The target is a TonB C-terminal domain-containing protein from Flavobacteriales, possibly just one domain of it.

Target sequence: MKNLTLLFILCSFFACAQETNTSELKEESPIVYLPKETDVMPVFDGCVLYPTVQENVNCFSAQMNNKFIEIFNSKFDHTKLPKGVVKITYVIGKEGKLKEIKGQGAEELIPYALEVFDEINKDIIYQPAIKNGIPVDVKFSMPFRLQ

Starting antibody Fv, numbered sequentially along each chain: VH: EVQLVESGGGLIQPGGSLRLSCVVSGFTVSDYRMSWIRQAPGKGLEWVSVIGRAGAKFYADSVKGRFTISRDSSQNTLYLQMNSLRAEDTAVYYCARGRSGFDAWGQGTLVTVSS VL: DIQMTQSPSPLSASVGDRVTITCQASQDISKYLNWYQQKPGKAPKLLIHDASKLQAGVPSRFSGSGSGTDFTFTISSLQPEDIATYYCQQDFKYPYTFGGGTKVEIK

Predicted starting complex, target first:
């Protein structure tokens, strides 16, 4: 039995929620962008820069999710953990470093999800997002479900 | 210059409590994974606890429920609250930094639990 | 818990000898294996991380190899300042665990 993978349903919800929240929360926009609001978004290991924002988001999400599942299964026995959902939110800063990493959801799973996320990203310096030729902060959301 | 300095060790009776401190300099305590490792006199090393950059905490089974790791970024200090101390908790306690190996260590502080 | 079995202990060798210490994990830990040197009265010092990556400032006579369950630490030519106890440690899964240590002495 495999661990629950991140579902495309959450990817759809993420996209819808981002658009709605961005439209209603203009006061937050000048500091941190969504990927679709940038001219160039960061690229995850295993991806190239594709012509469309949606292709780049899809590759980033798929590669991050695959790595997350790989590391989670290698470090933890999922049969000894409670079931639930954790949403990890984070910012890739204009200097290429992760910041503002937070977990929300099943409290008992949050430490495990954050540990895996930190392992994936421990030595990564990203190419930052670019907006109008300037490096900017960009925020991401990654749901994790253990079933 | 990276430095870690432990304090708060001492002699205590079984059932007592101590709080260890580790003041760090040359880096911000919350930017790194921080651990406590202990060494009983004449014995090997035992990992005790860790706090990750995002605040996730893990403990060795031998201390779970009795010890609490924490940090205060404004004072650049790592803590270990040790409750319900036992004779087998007697050790030098080190704070250490890192995730792919502990690449910086303090000098250690001795905790002796004896009646 | 992942048990780390270290051998030999103790170890006596002459200056200039090649010294080899082995570390065996009770389960596959990939390359998540570190080596430390500890001199009496001092904190441990990280020599090698990720099984084979030499820490900056560590002399090239120190090396590590292995993956999975079997790991080797080597001092290619033992020097007098290498008298210490050496520990392996896995950081694959919590709780992180150390080997029992190998005290290296000069004959």
């Amino acid at each position: 039995m495999k661990n629950l993978t991140l579902l495309f349903i959450l990817c759809s919800f993420f996209a819808c929620a981002q658009e709605t929240n961005t439209s209603e929360l203009k006061e937050e926009s000048p500091i941190v962008y969504l990927p679709k609001e940038t001219d160039v978004m960061p690229v995850f290991d295993g991806c190239v820069l594709y012509p469309t924002v949606q292709e780049n988001v899809n590759c980033f999400s798929a590669q991050m999710n695959n790595k997350f599942i790989e590391i989670f299964n290698s470090k933890f026995d999922h049969t000894k953990l409670p079931k639930g959902v954790v949403k990890i939110t984070y910012v890739i800063g204009k200097e290429g470093k992760l910041k503002e990493i937070k977990g929300q959801g099943a409290e008992e799973l949050i430490p495990y999800a954050l540990e895996v996320f930190d392992e994936i990203n421990k030595d990564i310096i990203y190419q930052p997002a670019i907006k109008n030729g300037i490096p900017v902060d960009v925020k991401f959301s990654m749901p994790f479900r253990l079933q | 210059e990276v430095q870690l300095v432990e304090s708060g060790g001492g002699l205590i009776q079984p059932g007592g409590s101590l709080r260890l401190s580790c003041v760090v300099s040359g880096f911000t305590v919350s930017d790194y994974r921080m651990s406590w490792i202990r060494q009983a006199p004449g014995k090997g090393l035992e990992w005790v606890s860790v706090i990750g950059r995002a605040g996730a905490k893990f403990y060795a089974d031998s201390v779970k429920g009795r010890f609490t790791i924490s940090r205060d970024s404004s004072q650049n200090t790592l803590y270990l609250q040790m409750n319900s101390l036992r004779a087998e908790d007697t050790a030098v306690y080190y704070c250490a930094r890192g995730r792919s190996g502990f690449d910086a260590w303090g000098q250690g502080t001795l905790v002796t639990v004896s009646s | 818990d992942i048990q780390m079995t270290q051998s030999p202990s103790p170890l006596s060798a002459s200056v200039g000898d090649r010294v080899t210490i082995t570390c065996q994990a009770s389960q596959d830990i990939s390359k998540y294996l570190n080596w430390y040197q500890q001199k009496p009265g001092k904190a441990p010092k990280l020599l090698i991380h990720d099984a084979s990556k030499l820490q900056a400032g560590v002399p090239s006579r120190f090396s590590g190899s292995g993956s999975g369950t079997d790991f080797t630490f080597t001092i290619s030519s033992l020097q007098p300042e290498d008298i210490a106890t050496y520990y392996c440690q896995q950081d694959f899964k919590y709780p992180y665990t150390f080997g029992g240590g190998t005290k290296v002495e000069i004959k």

The structures here are computed rather than measured, so read every effect on binding as a prediction.

## Light Y94N

With light Y94N, predicted binding deteriorates sharply versus the template, our best design so far and for now the starting Fv. Light Y94 hydrogen-bonds to target E115 and packs against it, whereas the mutant cannot be placed reliably. Asparagine can donate a hydrogen bond, but probably lacks the necessary reach and surface.

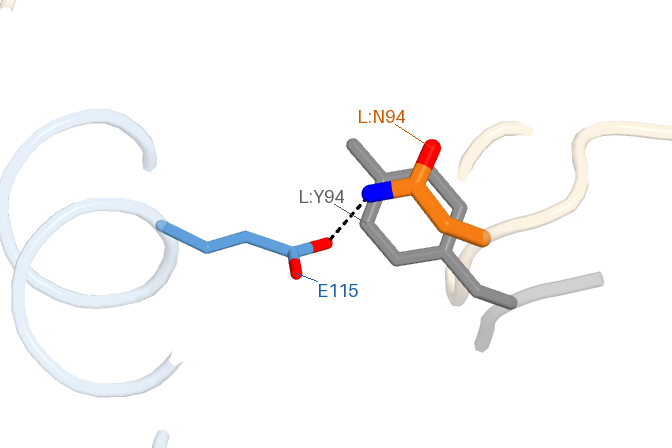
Light Y94N near target E115, with the old side chain gray, the new one orange and target residues blue. Here and below, any dashes link polar atoms that lie close in one sampled model; the text counts only contacts that most of the models share.

## Light D91G

Set against the template, light D91G is predicted to bind about the same. Aspartate and glycine both merely graze target K75, suggesting that this side chain contributes little. Heavy S100 gains a hydrogen bond to target D123, but the template stays.

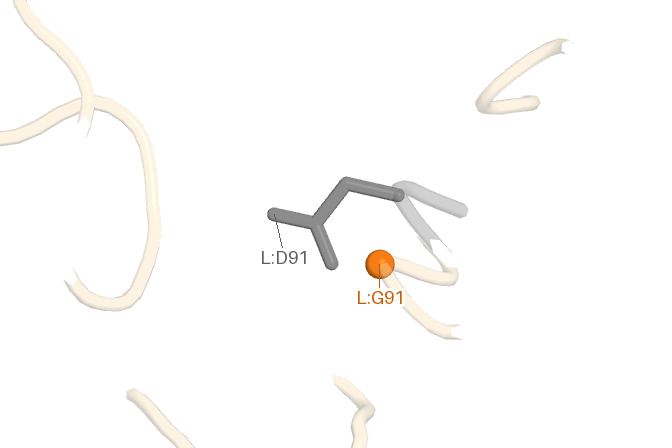
Light D91G, with no target residue close enough to draw.

## Heavy A56L

Heavy A56L probably leaves the antibody binding far less tightly. The alanine rests against target P111, and with leucine no dependable binding arrangement emerges. A methyl group may be about all that fits beside this helix.

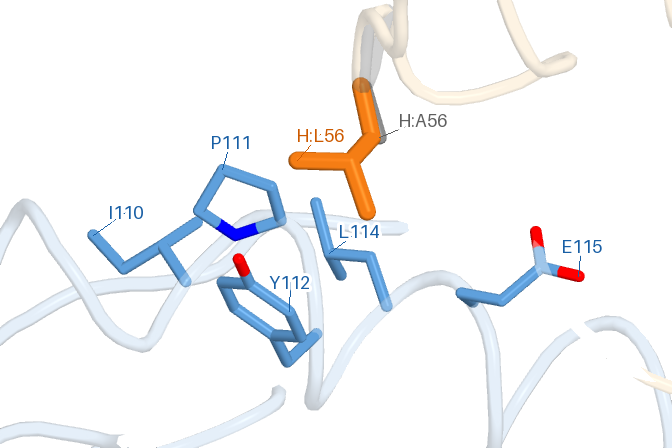
Heavy A56L laid onto the earlier pose, beside target P111, Y112, L114 and E115.

## Heavy A54R

I read heavy A54R as a loss for predicted binding. The alanine touches target I101 and L114, while the mutant's placement is uncertain. These hydrophobic neighbors would offer little compensation for burying arginine's charge.

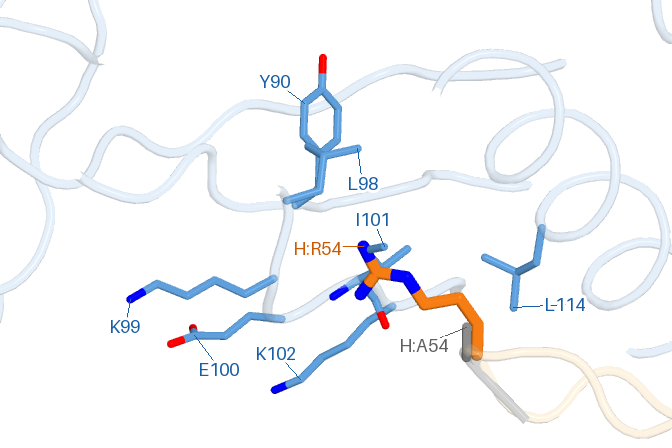
Heavy A54R laid onto the earlier pose, with target residues including I101 and L114.

## Light D91W

With light D91W, predicted binding falls below the template's. The aspartate only brushes target K75, yet tryptophan leaves the model unsure how the partners meet. Since glycine is tolerated, excess bulk is a likelier cause than the missing charge.

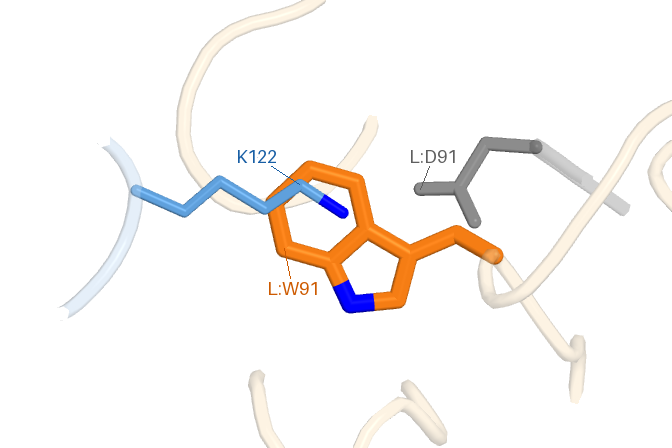
Light D91W near target K122.

## Light Y94S

Compared with the template, light Y94S is predicted to bind far more weakly, and it has no trustworthy docked structure. Serine keeps a hydroxyl but drops the ring that packs on target E115 and holds the hydroxyl out toward it. As with asparagine, polarity alone seems insufficient.

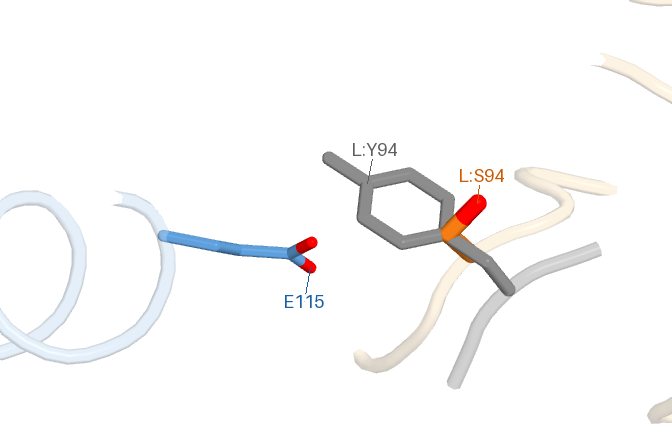
Light Y94S near target E115.

## Light K93Y

Light K93Y is expected to loosen binding greatly. The lysine lies against target K75, and the mutant yields no reliable complex. A broad, rigid ring may fit poorly where a flexible chain lay, though there are no new contacts to confirm this.

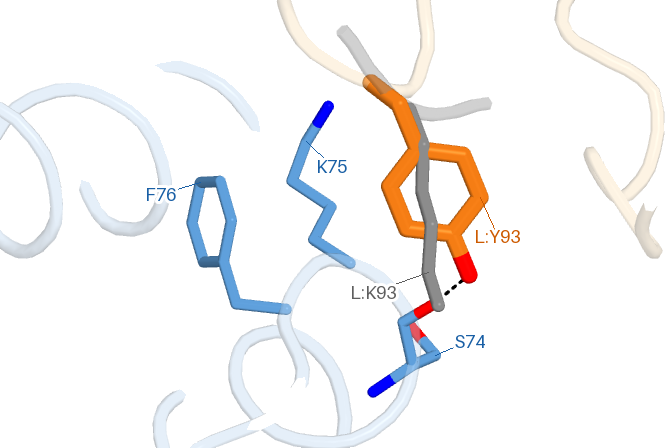
Light K93Y beside target S74, K75 and F76.

## Heavy S100N

I take heavy S100N as a non-event for predicted binding. Asparagine keeps serine's hydrogen bond to target K122 and adds one to D123, while heavy R53 settles against target D118. Exposed hydrogen bonds compete with water, which may explain the lack of benefit. The starting Fv remains the template.

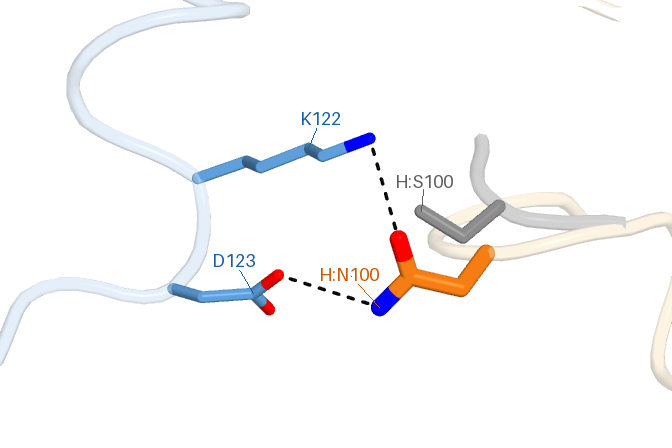
Heavy S100N beside target K122 and D123.

## Heavy A54Y

With heavy A54Y, predicted binding improves over the template. Tyrosine retains alanine's contacts with target I101 and L114 and extends to F117 and D118, although light F92 loses its packing on target S74. There is evidently room here, and a neutral ring seems to suit the largely hydrophobic patch better than arginine does. This mutant becomes the template.

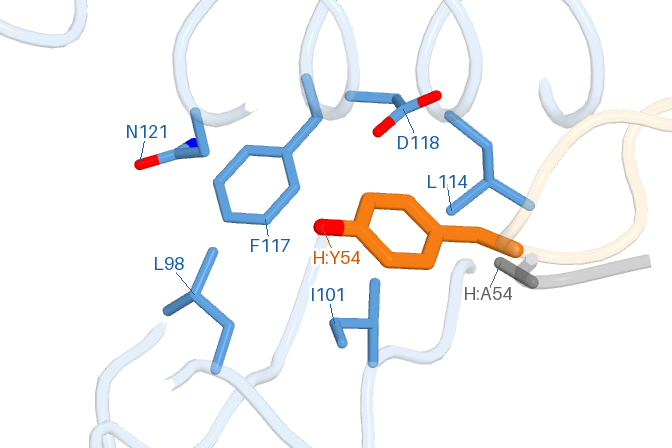
Heavy A54Y among target residues including I101, L114, F117 and D118.

## Light F92H

Against the new template, light F92H is predicted to bind tighter. Both residues hydrogen-bond to target K75 through their own backbone, but histidine also packs on target S74 and hydrogen-bonds to its backbone. A ring with polar nitrogens plausibly suits this polar helix end better. The substitution is carried forward.

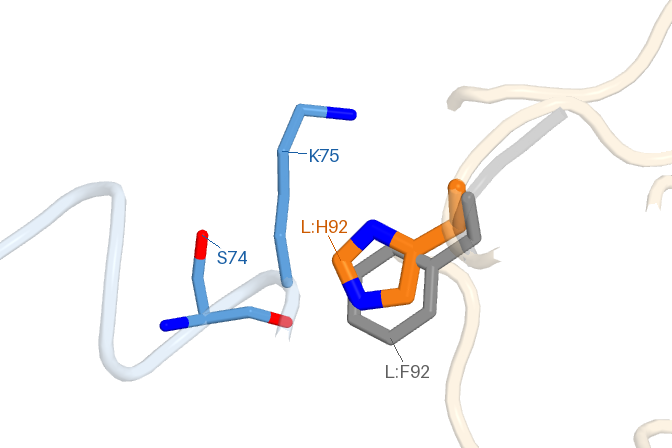
Light F92H beside target S74 and K75.

## Heavy R33N

Heavy R33N probably leaves the antibody binding less tightly. Arginine's salt bridges to target E115 and D118 give way to a hydrogen bond with E115. The antibody shifts, pulling heavy Y54 off target I101 and F117 and heavy F58 off P111. New contacts, including a salt bridge from heavy R99 to target E115, do not make up the difference. Arginine's charge and reach appear to anchor the antibody on this acidic helix.

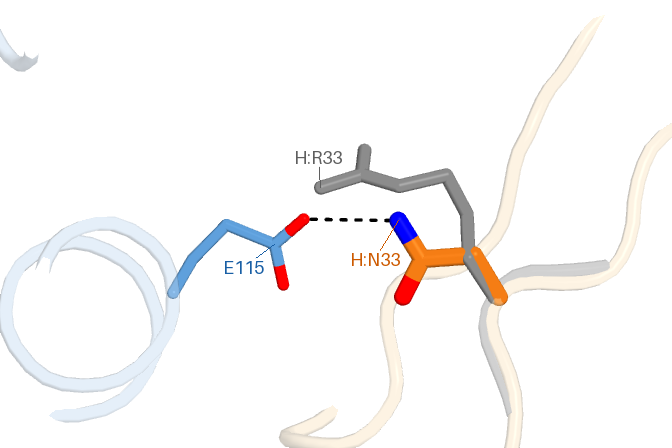
Heavy R33N near target E115, with the old binder laid onto the new pose.

## Heavy F58Y

As I read it, heavy F58Y costs predicted binding. In the template, phenylalanine packs on target F76, P111, Y112 and E115, but tyrosine keeps only F76 and Y112. The antibody shifts, making some new contacts, while heavy R33 loses its salt bridge to target D118 and heavy Y54 leaves I101 and F117. The added hydroxyl may be too long or too polar for this spot.

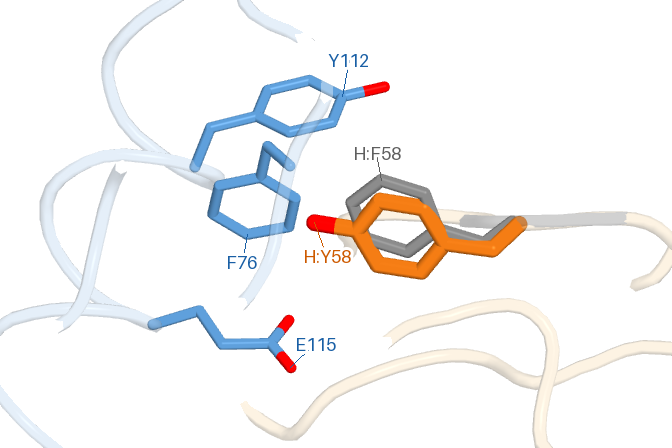
Heavy F58Y near target F76, Y112 and E115, with the old binder laid onto the new pose.

## Heavy F58L

With heavy F58L, predicted binding improves. Leucine gives up target P111 but keeps F76, Y112 and E115. Heavy A56 now touches target L114 and E115, and heavy R53 gains a backbone hydrogen bond to target D118. A smaller hydrophobe may let this heavy-chain loop sit closer, apparently outweighing the contacts light H92 loses with target S74. This mutant is the new template.

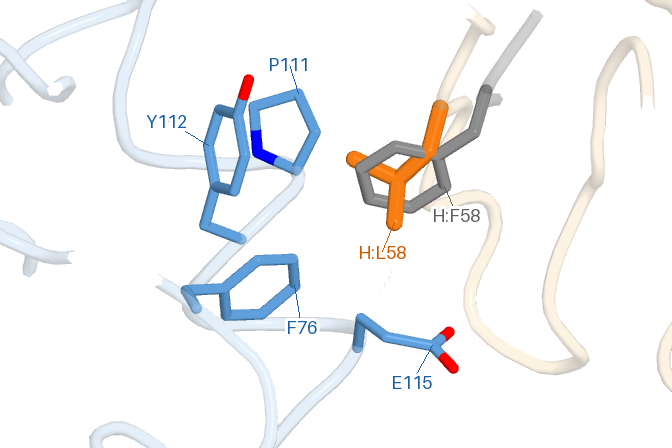
Heavy F58L among target F76, P111, Y112 and E115.

## Light K93S

Light K93S and the template are predicted to bind about equally. By now the lysine hydrogen-bonds to the backbone of target N73 and S74 and packs on K75. Serine keeps only the S74 bond, while light H92 regains its packing on that residue. Positive charge therefore seems dispensable, though the template keeps lysine.

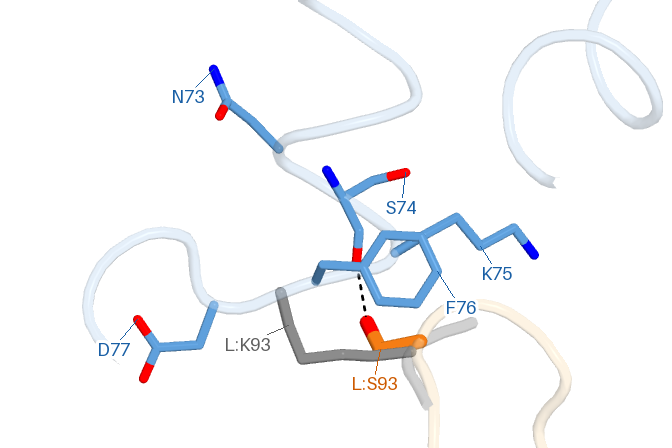
Light K93S beside target N73 through D77.

## Light K93D

Light K93D is expected to leave binding far weaker. Aspartate loses lysine's hydrogen bonds to target N73 and S74 and scarcely reaches K75. The antibody shifts, and although heavy Y54 picks up target L114, it loses F117, and heavy R53 and A56 also lose contacts. Backbone carbonyls at a helix end favor hydrogen-bond donors, so a carboxylate is probably a poor match.

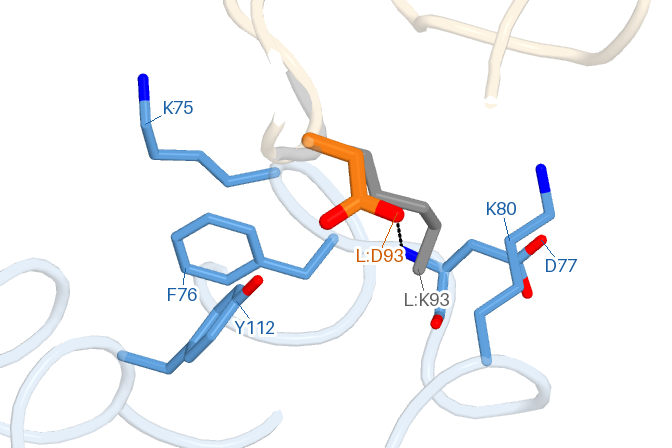
Light K93D near target K75, F76 and D77, with the old binder laid onto the new pose.

## Light K93N

I read light K93N as a large loss for predicted binding. Of lysine's contacts, asparagine keeps only the hydrogen bond to the backbone of target S74. Elsewhere, hydrogen bonds from light Y96 to target K75 and from the heavy R53 backbone to target D118 disappear. Serine makes the same local bond and is tolerated, so the contacts at this position do not explain the gap.

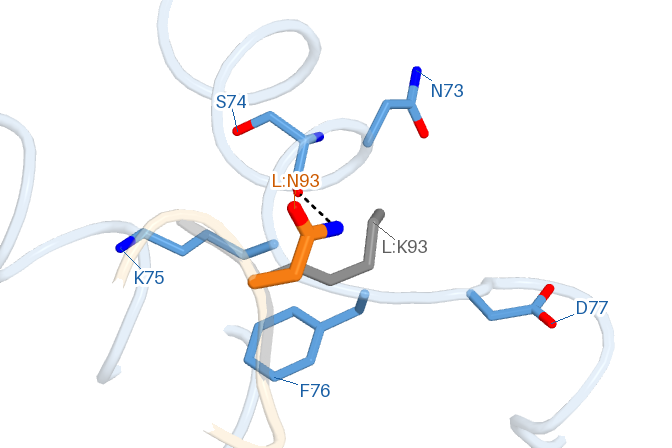
Light K93N beside target N73 through D77.

## Heavy S100Y

With heavy S100Y, predicted binding improves over the template. Serine no longer has a consistent target contact, whereas tyrosine packs on target K122 and D123 and hydrogen-bonds to D123. Asparagine's hydrogen bonds brought no clear gain in an earlier template, so the ring's packing may be what matters. The substitution is kept.

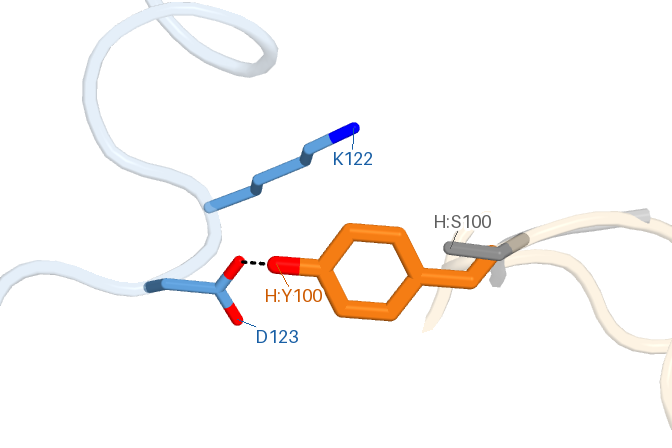
Heavy S100Y beside target K122 and D123.

## The resulting design

The best design carries heavy A54Y+F58L+S100Y and light F92H. Its interface is modeled with confidence, and it is predicted to bind far better than the starting Fv.

Final sequence: VH: EVQLVESGGGLIQPGGSLRLSCVVSGFTVSDYRMSWIRQAPGKGLEWVSVIGRYGAKLYADSVKGRFTISRDSSQNTLYLQMNSLRAEDTAVYYCARGRYGFDAWGQGTLVTVSS VL: DIQMTQSPSPLSASVGDRVTITCQASQDISKYLNWYQQKPGKAPKLLIHDASKLQAGVPSRFSGSGSGTDFTFTISSLQPEDIATYYCQQDHKYPYTFGGGTKVEIK

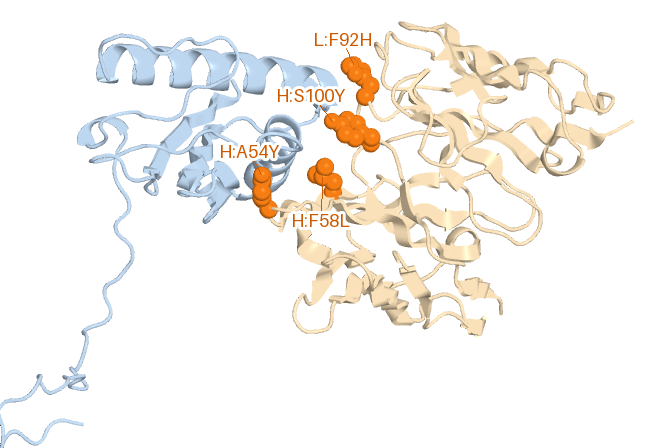
The final complex, with the target pale blue, the binder pale orange and side chains that differ from the start as orange spheres.

## What this target wants

The predictions favor positive charge facing the target's acidic stretch. In the final model, heavy R33 forms salt bridges with target E115, D118 and E119, heavy R53 with D118, and heavy R99 with D123. Of these arginines, only R33 is tested by substitution. Light Y94 also holds target E115, and small polar residues replace it poorly.

Around those anchors, the predictions favor carefully sized packing: tyrosine at heavy 54 against target I101 and F117, alanine at heavy 56 against P111, leucine at heavy 58 against F76 and Y112, and tyrosine at heavy 100 along K122 and D123. Near target N73 through K75, they favor histidine at light 92 and lysine or serine at light 93.

They argue against arginine at heavy 54, extra bulk at heavy 56 or light 91, tyrosine at heavy 58, and tyrosine, aspartate or asparagine at light 93.